User: How can a small helical binder cover a patch of leucines and aromatic rings while satisfying the polar and charged groups around it? The target is a bacteriocin resistance YdeI/OmpD-like protein from Flavobacteriaceae, possibly just one domain.

Target: MMDEIEALVIPDDLKEQLIKYKNGMEYFDNLSKSNKKLLLYWVVSAKREVTRQMRIFEIAESASKI

Starting binder: MDDEEDEIEDLIDEIFRLIIRIARRRGDRGGDEVDPLADKLPLLFDAFIAAHPDPPDDDDDDHPDESRRREILAYLRKLKRYLERLLDRS

Predicted complex (target, then binder):
């Protein structure tokens, strides 16, 4: 859990939502290391699938606002 | 949707929305003003564990009592105010 966050491993469901936006993966990759770790932690720590998908949506939607 | 009463989870979500906005506003390098938060990742992790309403078996997770819950809420509220000030500093 912490080791995956330190390695900046992007979960497949987050990746799927990011690629729906033209520059979504590039947006996420360009975030600072600290911001990436925090956002990945937020997604991974969700206990319920609904909460996890909501958090993933928030991250992916922010890519569309660029 | 299930847990309208989960104040800790709501605060965590508000905090992460602020982090997202700060990162966008500072370009791809909000790190200077968010780097103190990176040192606080273990504290955010503890807050996330406390926000899980169903206790896992045999993890080091004790059901947080009211004293620990109040402490976590106080910390999250302070963190939220700090991030709001960062966002508003222009």

Advisor: The binder's first helix lays Phe16 against target Leu38, Leu39 and Trp42, with salt bridges to target Arg55 and Glu58 alongside. Its second helix reaches target Ser34 and Tyr41. All structures and binding outcomes here are computed, not measured. Each variant is compared with its parent, the best design so far.

User: Would the substitutions D2N, F16V, I20K and D54N make the binder better?

Advisor: Probably not; it looks far worse, with no reliable pose. Binder Phe16 and Ile20 cover hydrophobic surface in the parent, the latter at target Leu39 and Ile59. Burying lysine there is plausibly costly, but its effect is not isolated.

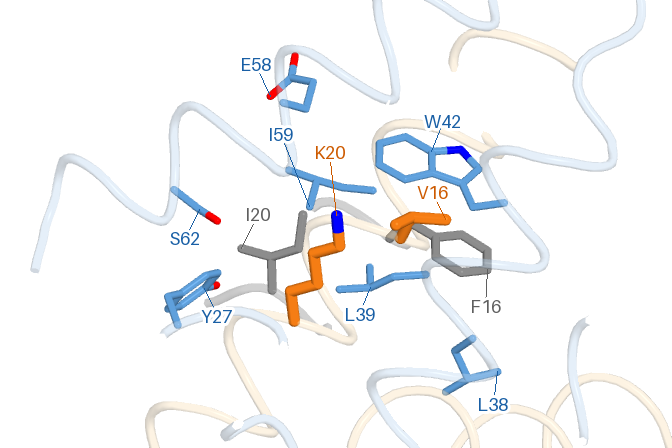
I20K and F16V on the parent's pose near target Leu38, Leu39, Trp42 and Ile59, with old side chains gray, new ones orange and target residues blue. These views use one predicted model apiece and draw its polar contacts as dashes; the text follows the consensus of the predictions, so the two can differ.

User: Evaluate K78Y: better binder, worse binder, or equivalent?

Advisor: Equivalent, as predicted, so the parent stays. Neither side chain at this third-helix position steadily touches the target, though binder Leu41 gains contact with target Ser34.

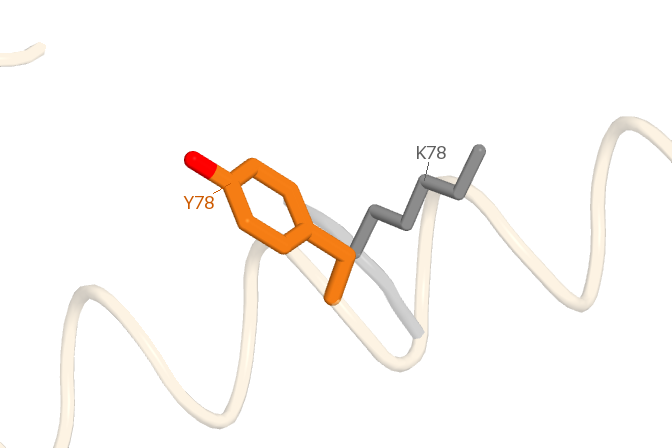
K78Y, with no target residue nearby.

User: Is the L44K variant a stronger or weaker binder than the parent?

Advisor: Weaker, by prediction, and its placement is uncertain. Binder Leu44, in the second helix, only grazes target Leu38, so lysine may disturb the binder's own packing or bring charge too near the hydrophobic patch.

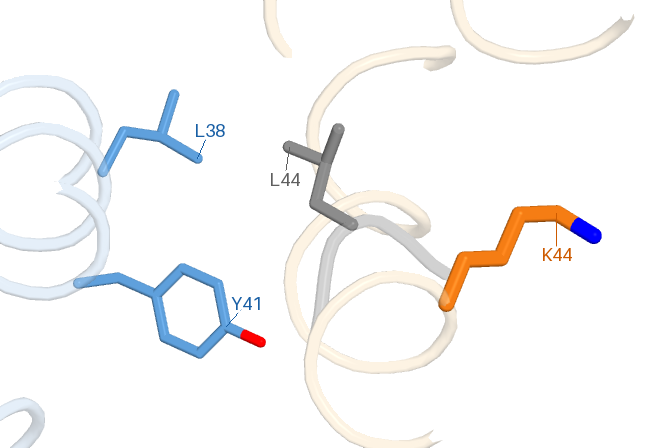
L44K on the parent's pose, beside target Leu38 and Tyr41.

User: What is your best estimate: does D65A with I72R strengthen, weaken or preserve binding?

Advisor: Weakens it greatly, by this estimate, leaving no dependable pose. Neither third-helix position steadily meets the target in the parent, so contacts do not explain the loss.

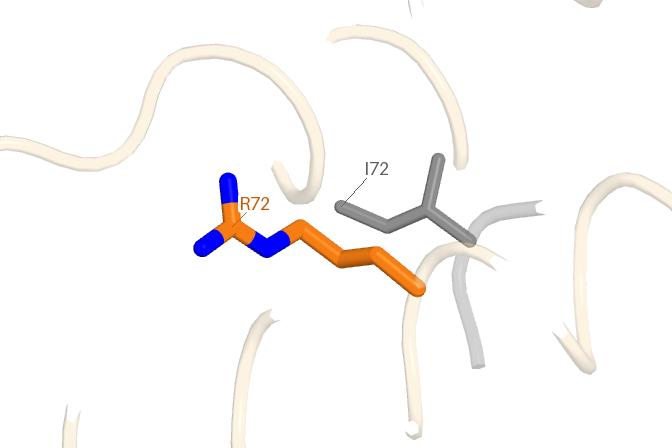
I72R, with no target residue nearby.

User: Is the D13E variant worse at binding than the parent?

Advisor: Yes, it is predicted to be far worse, without a settled pose. Binder Asp13, in the first helix, packs and hydrogen-bonds with target Trp42 and pairs with target Arg55. Glutamate keeps the charge, but its extra methylene probably misplaces the carboxylate.

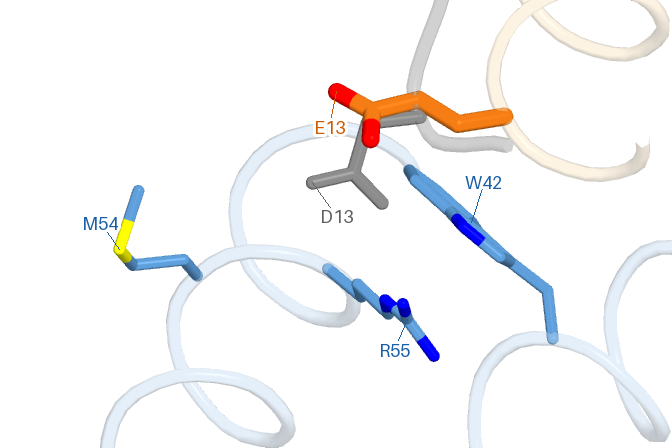
D13E beside target Trp42, Met54 and Arg55.

User: Would D3G, I19T, L37H and F48W make the binder better?

Advisor: Probably not; it looks far worse and cannot be placed reliably. In the parent, binder Ile19 rests on target Leu38, which binder Leu37 brushes, while binder Phe48 meets target Tyr41, Trp42 and Ser45. Added polarity or the larger ring could be responsible.

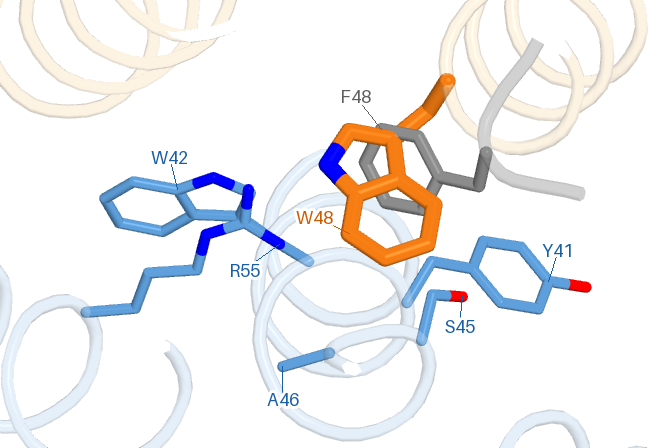
F48W near target Tyr41, Trp42 and Ser45.

User: Evaluate D3E: better, worse, or equivalent?

Advisor: Equivalent in the prediction, and not kept. Neither acid, early in the first helix, holds a target contact. Elsewhere, binder Ala38 meets target Ser34 while binder Arg24 leaves target Tyr27.

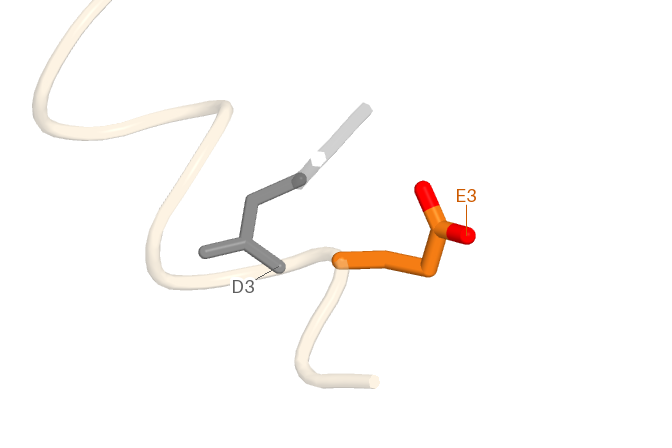
D3E, with the parent laid onto the new pose and no target residue nearby.

User: Is R17H stronger or weaker than the parent?

Advisor: Much weaker, as modelled, with no trustworthy pose. Binder Arg17, in the first helix, lies against target Glu58 and forms a salt bridge with it. Histidine, shorter and mostly neutral, probably cannot replace that pairing.

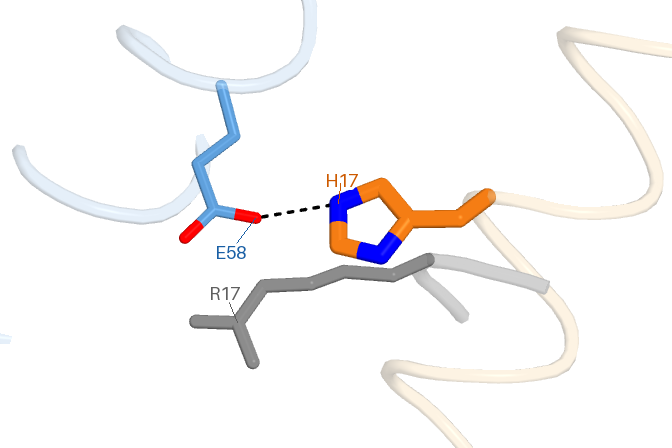
R17H beside target Glu58.

User: Do M1S, F16V, I20L and R85D together strengthen, weaken or preserve binding?

Advisor: They strengthen it, by this estimate, and this becomes the parent. Binder Val16 keeps target Leu38 and Trp42 but releases Leu39; binder Leu20 keeps target Leu39 and trades Ile59 for Ser62. The pose shifts, and binder Asp35 gains a hydrogen bond to target Ser32. The other two substitutions make no steady contact, so repacking at 16 and 20 is the likely, though unisolated, cause.

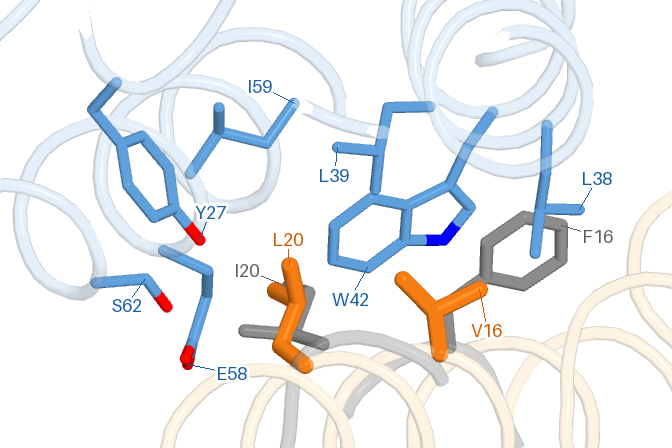
I20L and F16V near target Leu38, Leu39, Trp42 and Ser62.

User: Is A38K worse at binding than this parent?

Advisor: No, it is predicted to be equivalent, and is not kept. Binder Ala38, in the second helix, nestles against target Ser34, Asn35 and Leu38, whereas lysine only skims Ser34. The shifted pose brings possible compensation, including binder Leu44 against target Leu38.

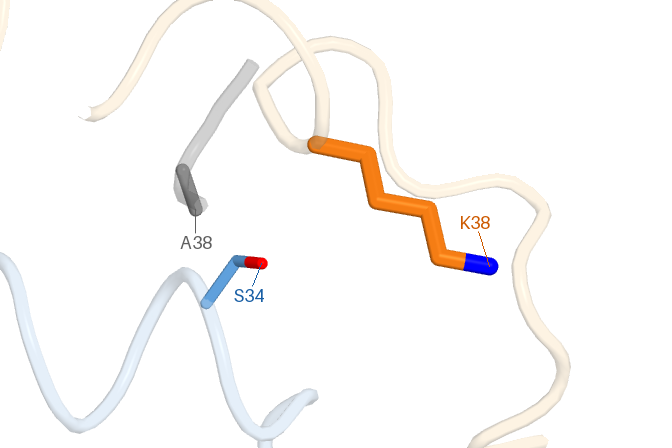
A38K near target Ser34, with the parent laid onto the new pose.

User: Would V16L with L20I make the binder better?

Advisor: Probably not; it looks far worse, with no credible pose. Binder Val16 and Leu20 together cover target Leu38, Leu39, Trp42 and Ser62. Both replacements remain hydrophobic, suggesting that the pair's size and branching matter.

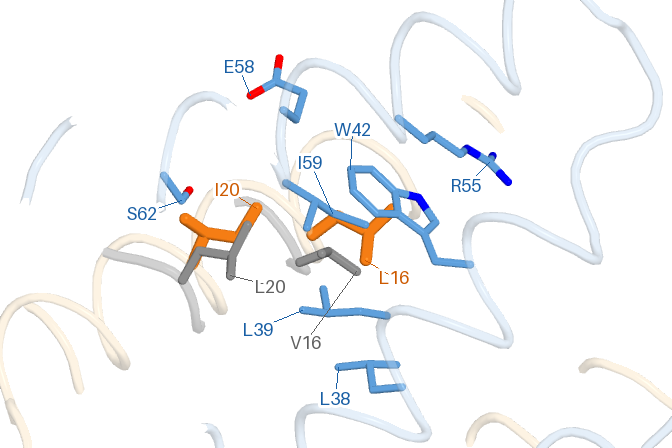
L20I and V16L on the parent's pose, near target Leu38, Leu39, Trp42 and Ser62.

User: Evaluate D13E on this parent: better, worse, or equivalent?

Advisor: Worse, by prediction. Binder Glu13 still touches target Trp42, but loses the hydrogen bond to it and the salt bridge to target Arg55 as the pose shifts. Aspartate's shorter reach apparently suits both partners.

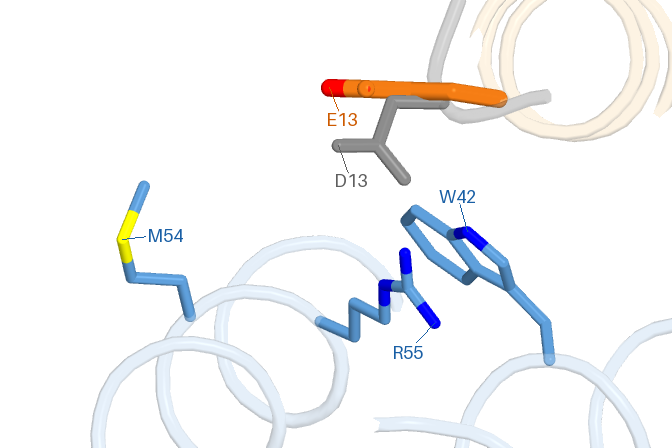
D13E beside target Trp42, Met54 and Arg55.

User: Is D13E with V34F stronger or weaker than the parent?

Advisor: Weaker, as computed. Binder Glu13 loses the same polar interactions. In the second helix, binder Val34 grazes target Asn35, while phenylalanine finds no steady partner, and binder Ala38 loses its packing.

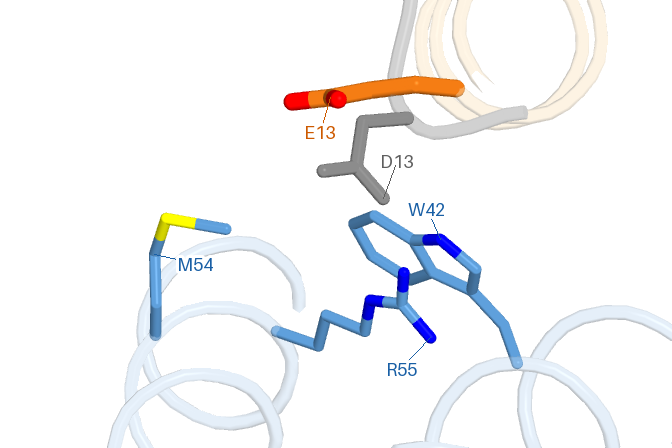
D13E near target Trp42, Met54 and Arg55.

User: Does K78Y strengthen, weaken or preserve this parent's binding?

Advisor: Strengthens, by this estimate, and it is carried forward. Binder position 78 still has no steady target contact, and binder Ala38 loses touch with target Asn35. The contacts do not explain why a previously neutral substitution helps here.

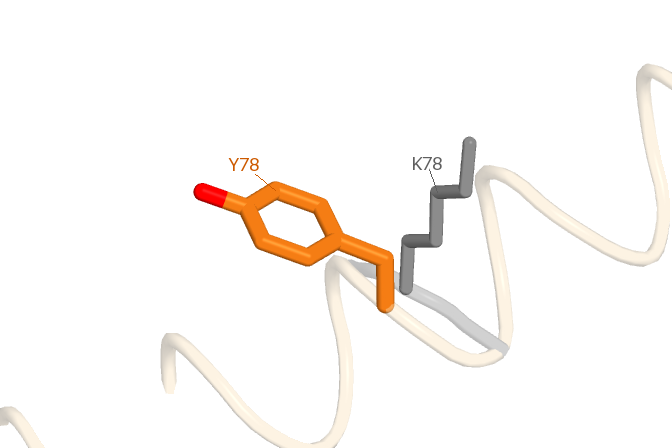
K78Y, with no target residue close enough to show.

User: Is A23L with Y75E worse at binding than the parent?

Advisor: No, it is predicted to be better, and becomes the parent. In the first helix, binder Ala23 scarcely reaches target Leu31 and Asn35, whereas leucine packs against Asn35. That target residue also gains a hydrogen bond from binder Asp35 and contact with binder Ala38. Filling this edge may be the benefit, though Y75E, off the interface, could contribute.

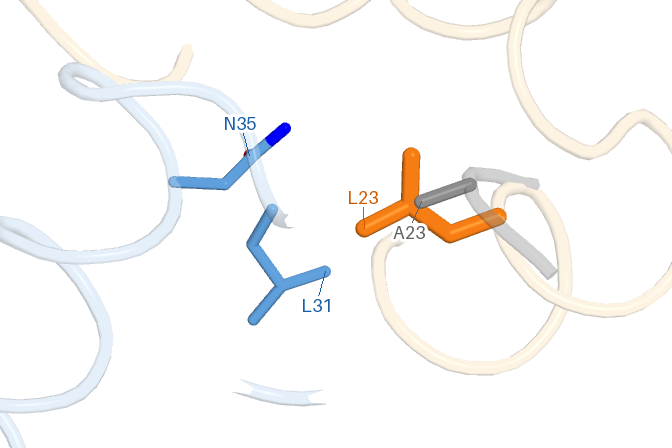
A23L beside target Leu31 and Asn35.

User: Would D39R with L86F make the binder better?

Advisor: Probably not; it looks worse. Binder Asp39, in the second helix, hydrogen-bonds to target Ser34, which arginine merely brushes. Losing that acceptor is a plausible cause, although L86F, with no steady target contact, is not tested separately.

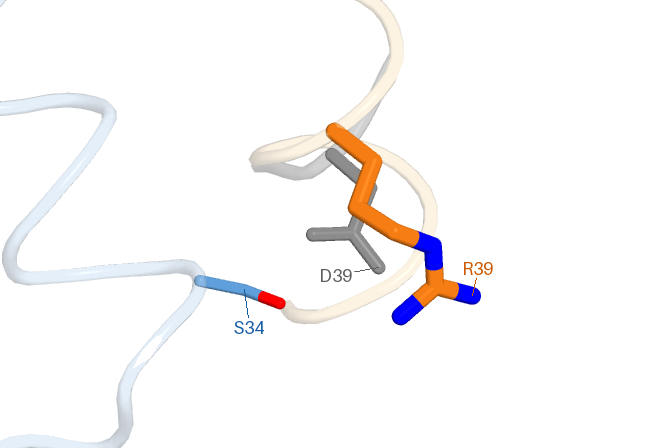
D39R beside target Ser34.

User: Evaluate D13N, A38L, P42V and F45D: better, worse, or equivalent?

Advisor: Far worse, as modelled. Binder Asn13 keeps the hydrogen bond to target Trp42 but loses the packing and, being neutral, the salt bridge to target Arg55. Binder Ala38 and Pro42 both sit against target Leu38, while their replacements hold no steady contact in the shifted pose. Binder Asp45 adds a hydrogen bond to target Tyr41, apparently too little to compensate.

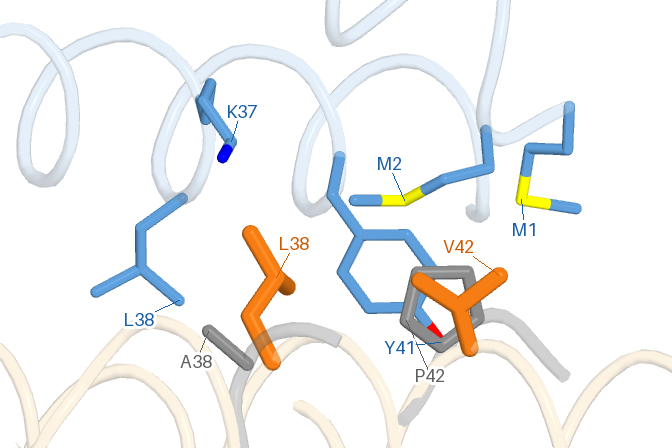
A38L and P42V near target Lys37, Leu38 and Tyr41, with the parent laid onto the new pose.

User: Is the variant with D35A, A38T, D39R and P42N stronger or weaker?

Advisor: Weaker, by prediction. Replacing binder Asp35 and Asp39 removes their hydrogen bonds to target Ser32, Asn35 and Ser34. Binder Thr38 adds one to target Asn35, and binder Asn42 bonds to the target backbone at Ser34 and Leu38 while leaving Tyr41. These neutral groups seemingly do not make up for the lost aspartates.

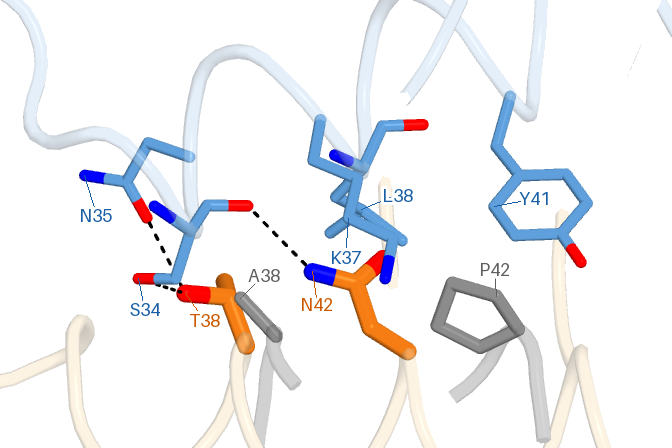
A38T and P42N near target Ser34, Asn35, Leu38 and Tyr41.

User: Which design comes out best, and what does this target want?

Advisor: The best carries M1S, F16V, I20L, A23L, Y75E, K78Y and R85D. It is predicted to bind far better than the start, with a confidently modelled interface.

Final binder: SDDEEDEIEDLIDEIVRLILRILRRRGDRGGDEVDPLADKLPLLFDAFIAAHPDPPDDDDDDHPDESRRREILAELRYLKRYLEDLLDRS

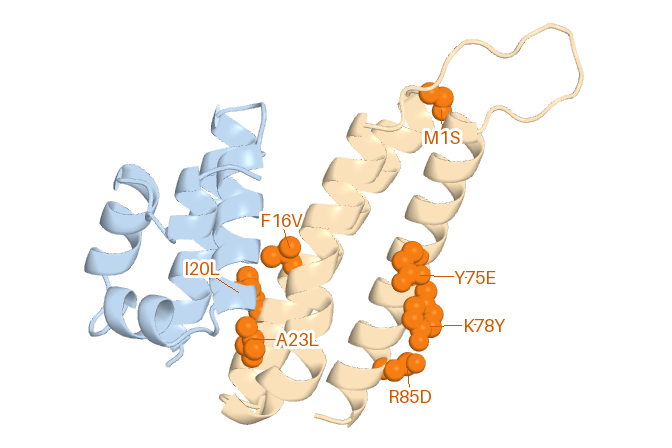
The final complex, with the target pale blue, the binder pale orange and the changed side chains as orange spheres.

On the binder's first helix, the predictions favor Val16 and Leu20 as a pair over target Leu38, Leu39 and Trp42, with binder Leu23 against target Asn35. The clearest single-substitution evidence supports binder Asp13, a short acid serving target Trp42 and Arg55, and binder Arg17, a long cation reaching target Glu58.

On the second helix, mostly from combined substitutions, they favor binder Asp35 and Asp39 facing the target's Ser32, Ser34 and Asn35, and compact binder Ala38 and Pro42 against target Leu38, though lysine at binder position 38 is tolerated.

They disfavor lengthening binder Asp13, putting histidine at 17, and placing lysine at 44 or probably 20. Distant positions also deserve checking in context, since K78Y is neutral in one parent and predicted to help in another.